The chemical problem at this site on the antitoxin HigA is how to cover a mixed surface. Exposed leucines and other nonpolar side chains lie along an extended loop and the helices beside it, bordered by lysines, arginines and a few acids. An antibody Fv has to bury the greasy parts without stranding the charges.

Target sequence: MITIIINKIKRRLDTNYLTPVAMPPSDLLRNEIKERGLKQTDLAEKLGISQPFLNCLLKEKKKVSIELAIRLEEVLDIEAEQWVKLQRLFDKIETRNKTEQSLQNLNISS

Starting Fv: VH: QVQLQQSGPDVVRPGVSVKISCKGSGYTFTDYNLHWVKQSHAKSLEWIGVINPSNGNTKYNQKFKGKAAITVDKSSSTAYLELARLTSEDSAIYYCASEEEYNAMSYWGQGTSVTVSS VL: DIVLTQSPATLSVTPGDSVSLSCRASQTIELFLHWYQQKSHESPRLLIKYAFIRASGIPSRFSGSGSGTDFTLSINSVETEDFGMYFCQQYYSPPATFGAGTKLELK

Co-folded model of the target and the binder:
């Protein structure tokens, strides 16, 4: 939790000049857990995954696969396609941000 | 809990400047970008620019370069919008808005009416 | 600049009706589309962020969908408190831009 919070703060500050901030699937998942008052152990059981694996998802150490997205749709009533799109967009924007920062550091702008 | 309190309405003559304030409370002011938005008589919304309150860095809509200047005073948790050389086209309601996450403007000030009249 | 085109300009409805509001972008903005509500004499209020995610405290009758260039805000069973202006907004690429708005009004 603490590491993820620090990463969110850093990304917000870093992107206000150059590129948009992408929402990781972990933030959507954390929001749904909070809003629904879920316990992580119960959610992991309903998803058919271990609690350590769920914790890895929340810490952005594991990505949302299409298989997991289908399970998330069944449990949280959020379409699998939206989970997949969110993961792909997050990965794309994070890669773009790193590339643009590298170019800025070399005084090369796009 | 989060509150953005803006300064009161201004009625001014053409050619002068106005400076609008936006005081943030209920959150860590320097953690979130702050935007300024113009709403003209036709109810259209125009983005003026954004400031990072921690370092003062800004980005402006090209349309407002030379017209608008955005600054902050970290010690008072207050952002400012200065509008120069006012004309009747600058008559509008001006909002500050805090960007919580993901480039969405989550919290808005109450707005400041600026009226430019001869 | 990325242009956002909202349609229709006005929707006249009776409470209990379900409606859909359209926002079309002049180029892809991926999921970077946000919806705001502005009631008479009030500041805008964030409704939907990231095309489909309800902001905190927003009733479940509001939902968003779309990606790329075509986006929809849906209101299931409109309530009297829902009348007002609805704006879409992007900040995929500077400058941030808004649509001209859709007015939701009592029939």

Every binding effect described here is estimated from structural models, and none has been tested at the bench. HC and LC mark the antibody's heavy and light chains, each numbered sequentially. Residues without a chain label belong to the target.

At the outset, HC Y102 lies against A22 and M23 and hydrogen bonds to D27. LC L31, LC F32 and LC Y50 gather around L89, LC F52 and LC I53 cover L28, and LC E30 pairs with K92.

Round 1 combines HC S54D, HC E100D and LC Y50V, and predicted binding is essentially unchanged. The valine gives up the tyrosine's hydrogen bond to the M23 backbone and its packing on M23 and L89, only grazing L86. Neither aspartate finds much to touch. The pose shifts, and new HC contacts with R12, L13 and T15 may offset the loss. The starting Fv remains the working design.

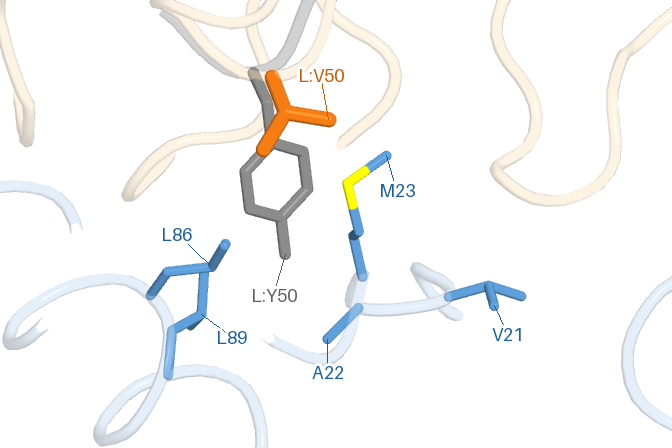
LC Y50V near target V21, A22, M23, L86 and L89, with the old side chain gray, the new one orange and the target's residues blue. Here and below, any dashes link polar atoms that lie close in one sampled model; the text follows the consensus of the predictions, so the two can differ.

Round 2, with HC Y32Q, HC Y102V and LC F52N, is predicted to bind far worse. The model cannot place this variant reliably, so there are no new contacts to read. Losing the rings of HC Y102 on M23 and LC F52 on L28 and Q82 is a plausible cause, though the three mutations cannot be separated.

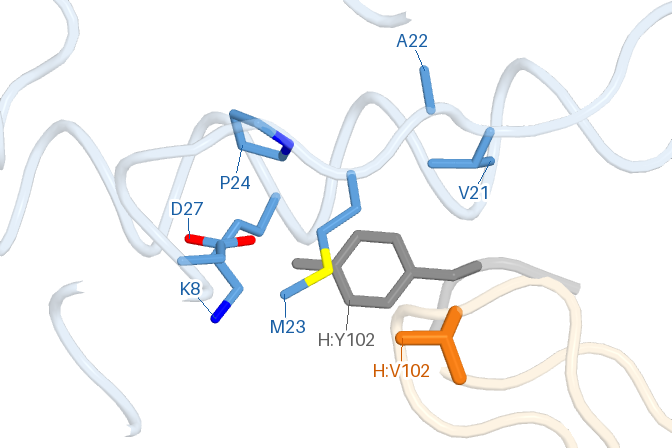
HC Y102V laid onto the earlier design's pose, with target K8, V21 through P24, and D27.

In round 3, LC P94I is predicted to improve binding. The proline in CDR-L3 has no steady partner, whereas isoleucine just reaches L18. That is little contact to explain the gain, and releasing proline's backbone constraint may also help. This becomes the working design.

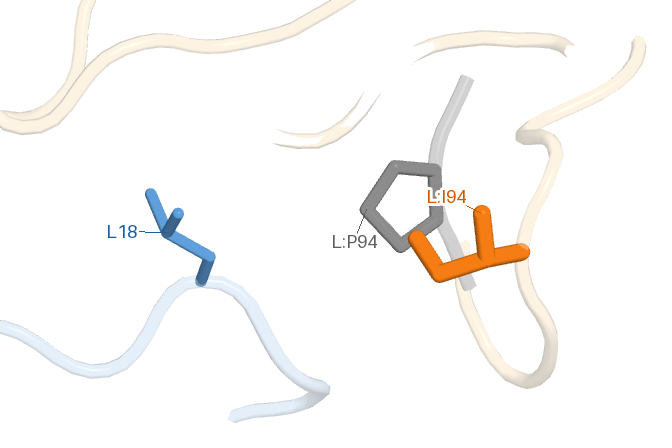
LC P94I beside target L18.

Round 4 tries HC N57D, which scores below the working design. Asparagine brushes L18, and aspartate brushes both N16 and L18. A charge near leucine could be costly to desolvate, but such light contacts do not really explain the drop.

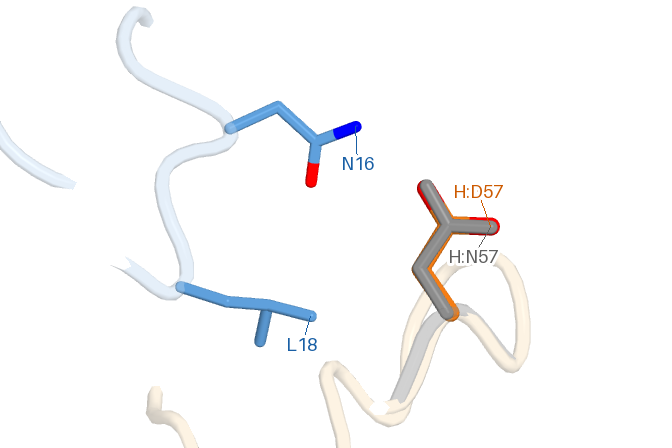
HC N57D near target N16 and L18, with the old binder laid onto the new pose.

With LC Y91H in round 5, predicted binding is reduced. The tyrosine hydrogen bonds to the L18 backbone, while the shorter histidine merely skims P20, and HC N103 also loses its packing on P20. Histidine probably lacks the reach to hold this stretch of loop.

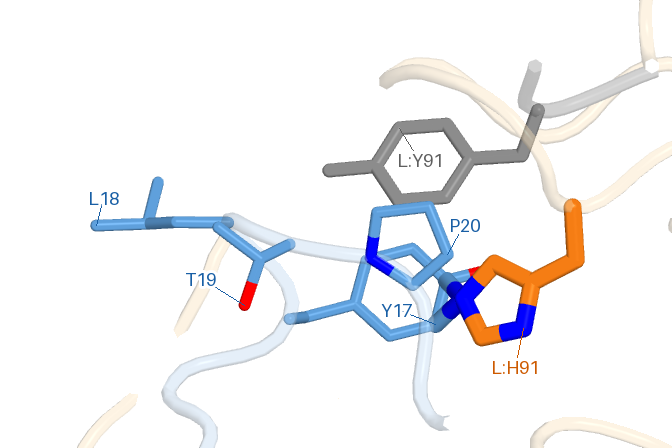
LC Y91H alongside target Y17, L18, T19 and P20.

Round 6 brings together HC Y32Q, HC K59Y and HC Y102H, and is predicted to impair binding. The pose moves. HC Y59 packs on L18 as the lysine does, and HC Q32 drops a faint touch on L13. HC H102 keeps M23 but loses A22 and the hydrogen bond to D27. That makes it the likeliest culprit, although round 2 also changed HC Y32 and HC Y102 together, so neither is isolated.

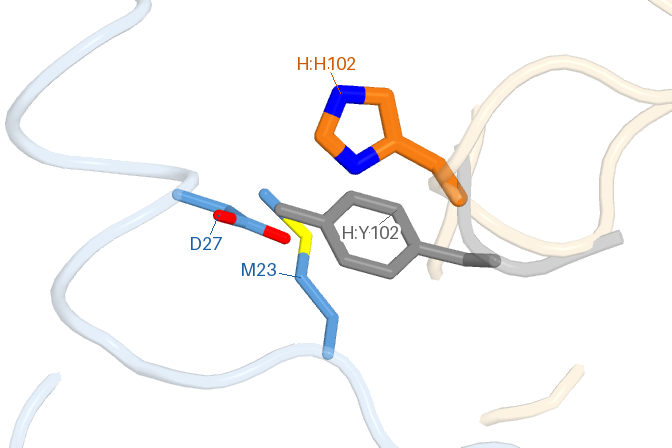
HC Y102H with target M23 and D27, the old binder laid onto the new pose.

LC F32R, in round 7, is predicted to bind much worse. Phenylalanine sits among P20, A22, L89 and I93, and arginine retains only P20. A large cation is presumably a poor fit for nonpolar surroundings with K92 and R96 nearby.

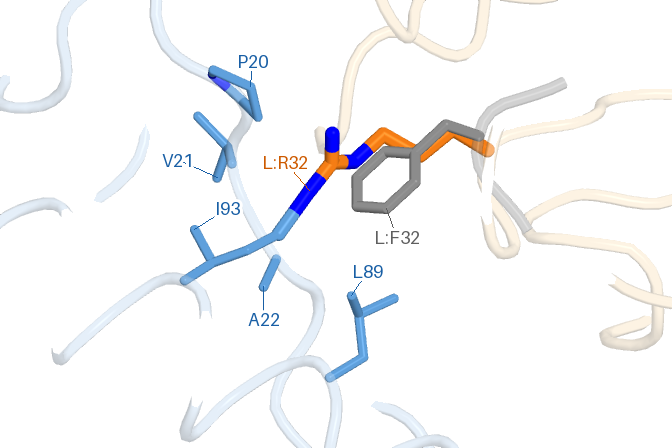
LC F32R among target P20, V21, A22, L89 and I93.

Round 8 tests LC F32Y, and it scores below the working design. Tyrosine adds only a hydroxyl, yet it too keeps just P20. The space seems unable to accept extra length or polarity.

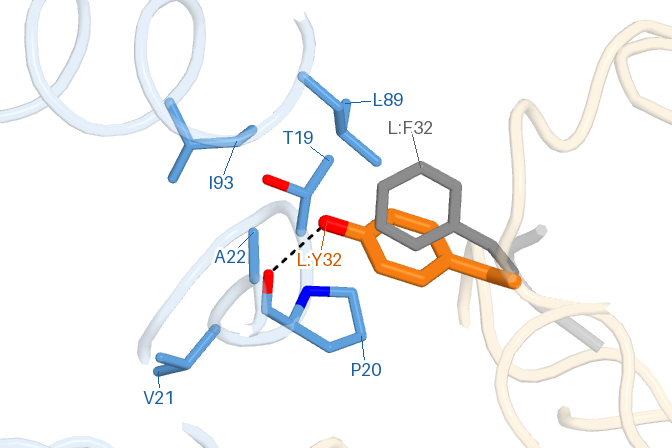
LC F32Y with target T19 through A22, L89 and I93.

For round 9, HC D31V, HC K59L and LC Y91L leave predicted binding about level. In a shifted pose, both leucines pack on Y17, replacing the lysine's packing on L18 and the tyrosine's backbone hydrogen bond. The valine grazes I6 and I9 instead of R12 and L13. One set of contacts apparently substitutes for another, and the working design stays as it is.

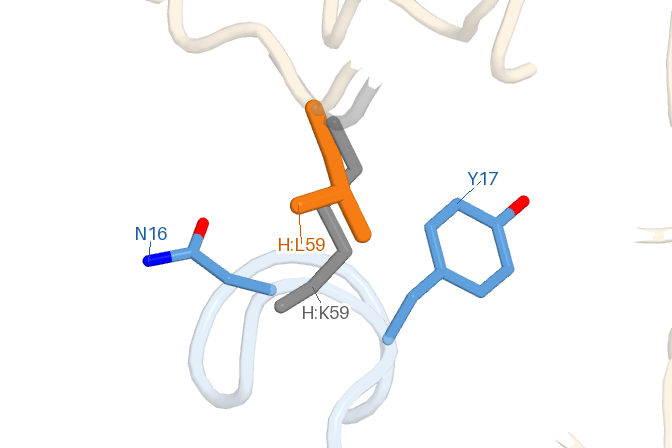
HC K59L near target N16 and Y17, with the old binder laid onto the new pose.

Round 10 makes HC N33S, which is predicted to bind worse. Asparagine lightly touches Y17 and L18, while serine lightly touches L13. The pose shifts, and HC N103 loses both P20 and a hydrogen bond to the V21 backbone, so the cost may be indirect.

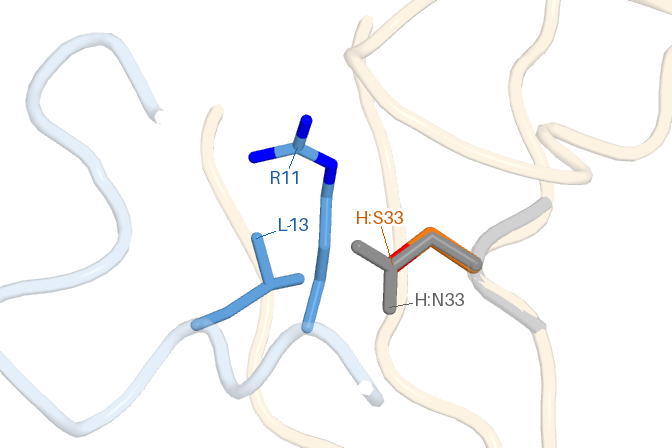
HC N33S near target R11 and L13, with the old binder laid onto the new pose.

In round 11, LC F32A scores above the working design. Alanine abandons the ring's packing and only brushes L89. Elsewhere, HC E99 gains a salt bridge with R12, LC Y50 a hydrogen bond to the V21 backbone, and HC Y102 contact with P24, though it lets go of D27. Taken with arginine and tyrosine, this suggests a crowded position where a small side chain lets the neighbors settle. LC A32 joins LC I94 in the working design.

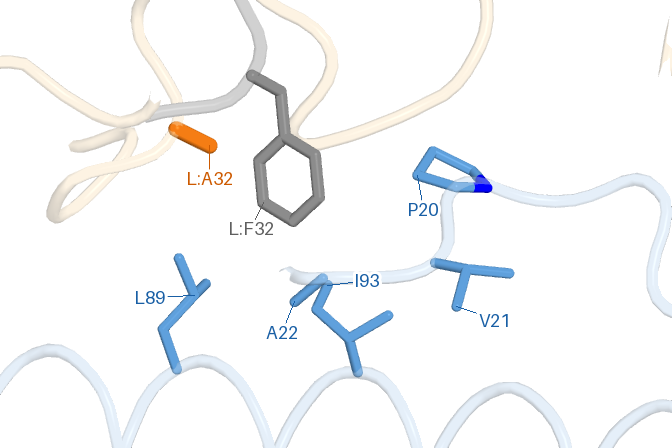
LC F32A among target P20, V21, A22, L89 and I93.

Round 12 returns to HC N57D on this new background, and predicted binding is about the same. Either side chain only grazes L18, while HC N52 picks up a hydrogen bond to N16. The earlier penalty seems to depend on context, and the mutation is not kept.

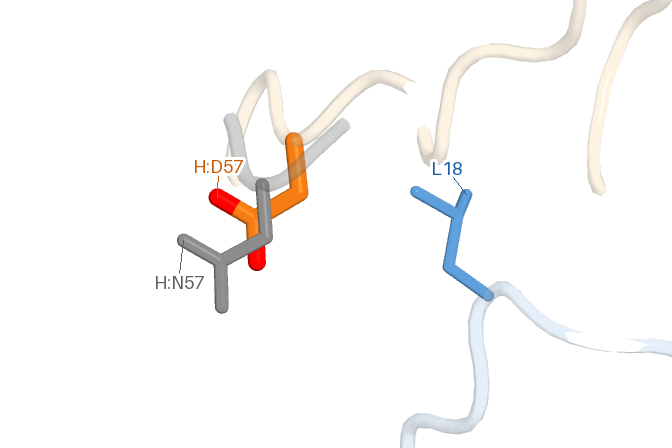
HC N57D beside target L18.

HC V50D, in round 13, is predicted to impair binding. Valine packs on L18, and aspartate finds no steady partner. The HC E99 bridge to R12, the HC N33 bond to the Y17 backbone and LC I94 packing on P20 also disappear. Replacing a hydrophobic contact with a charge probably loosens the hold on the whole loop.

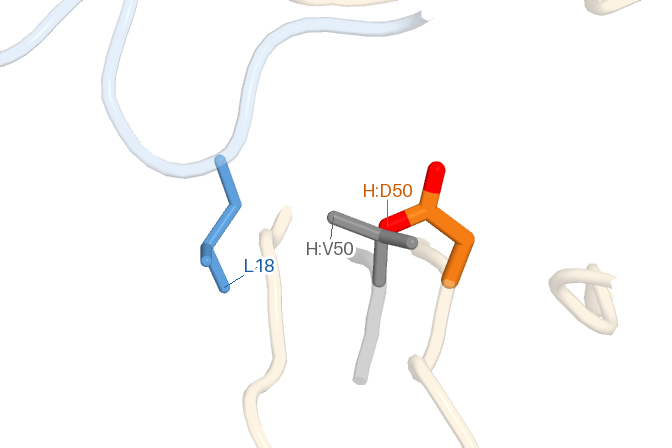
HC V50D beside target L18.

Round 14 combines LC I53F, LC Y91T and LC Y92E, and scores far below the working design. In a shifted pose, phenylalanine adds D27 and N31 to the isoleucine's contacts with M23 and L28. However, LC T91 no longer packs on P20, and LC E92 forfeits packing on L89 and hydrogen bonds with K92 and R96. Losing both CDR-L3 tyrosines probably outweighs the broader contact in CDR-L2.

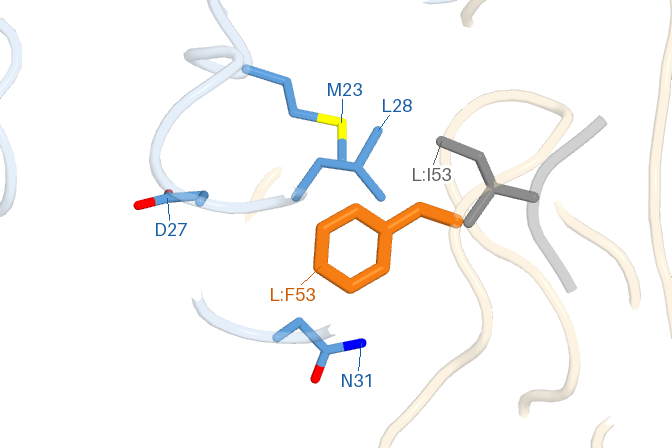
LC I53F with target M23, D27, L28 and N31.

With HC N33I, HC N52T and LC E30W in round 15, predicted binding is sharply reduced. Tryptophan packs on R88, L89 and K92 but cannot replace the glutamate's salt bridges to R88 and K92. HC I33 trades the Y17 backbone bond for packing on L13, and HC T52 barely reaches L18. Lost polar pairing is a reasonable explanation, but the blame cannot be apportioned.

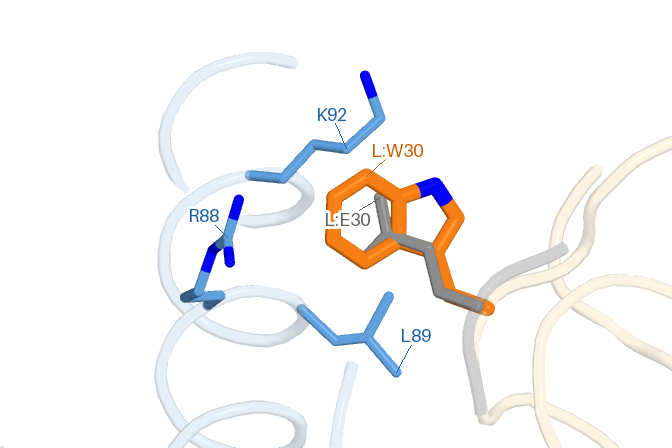
LC E30W against target R88, L89 and K92.

Round 16 introduces HC A104G, LC A55E and LC S93T, and is predicted to bind better. The first two positions have no steady target contact before or after, and threonine skims P20 and R96 just as serine does. HC Y102 regains its bond to D27, while HC N33 loses its bond to Y17. Direct contacts do not explain the gain, which may reflect loop shape. All three are carried forward.

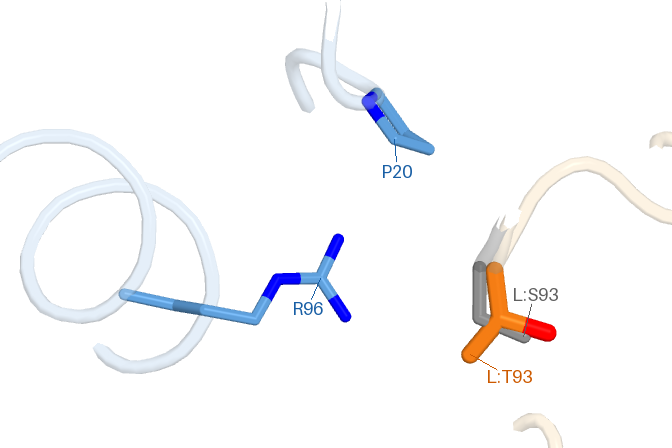
LC S93T near target P20 and R96.

The best design overall therefore carries HC A104G and LC F32A, A55E, S93T and P94I. It has a confidently modeled interface and is predicted to bind far better than the starting Fv.

Final Fv: VH: QVQLQQSGPDVVRPGVSVKISCKGSGYTFTDYNLHWVKQSHAKSLEWIGVINPSNGNTKYNQKFKGKAAITVDKSSSTAYLELARLTSEDSAIYYCASEEEYNGMSYWGQGTSVTVSS VL: DIVLTQSPATLSVTPGDSVSLSCRASQTIELALHWYQQKSHESPRLLIKYAFIRESGIPSRFSGSGSGTDFTLSINSVETEDFGMYFCQQYYTIPATFGAGTKLELK

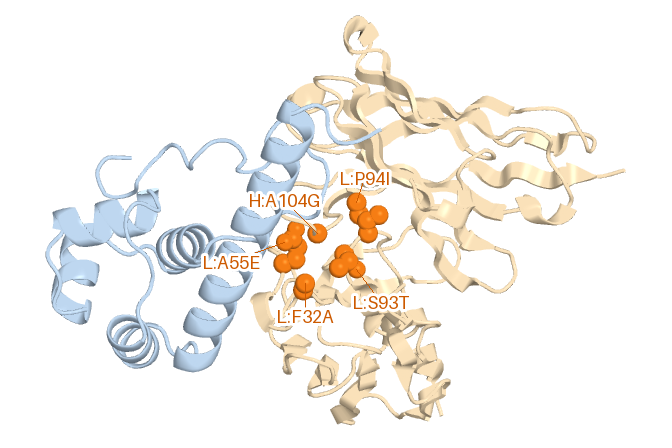
The final complex, with the target pale blue, the binder pale orange and side chains that differ from the start shown as orange spheres.

For this target, the predictions favor tyrosines that pack and hydrogen bond at once: HC Y102 along V21 to D27, LC Y91 at L18 and P20, and LC Y92 at L89, K92 and I93. LC Y50 does the same around M23, though it and LC Y91 can each be replaced at no net predicted cost within certain combinations. Nonpolar side chains suit HC V50 on L18, LC I94 on P20, LC L31 on L86, and LC F52 and LC I53 on L28. Acids fit where they meet a base, as LC E30 does with K92 and HC D31 with K10.

The models also favor keeping LC position 32 small and retaining HC N33. They argue against bulky polar or cationic groups between P20 and L89, an acid in place of HC V50, and removing several interface aromatics at once.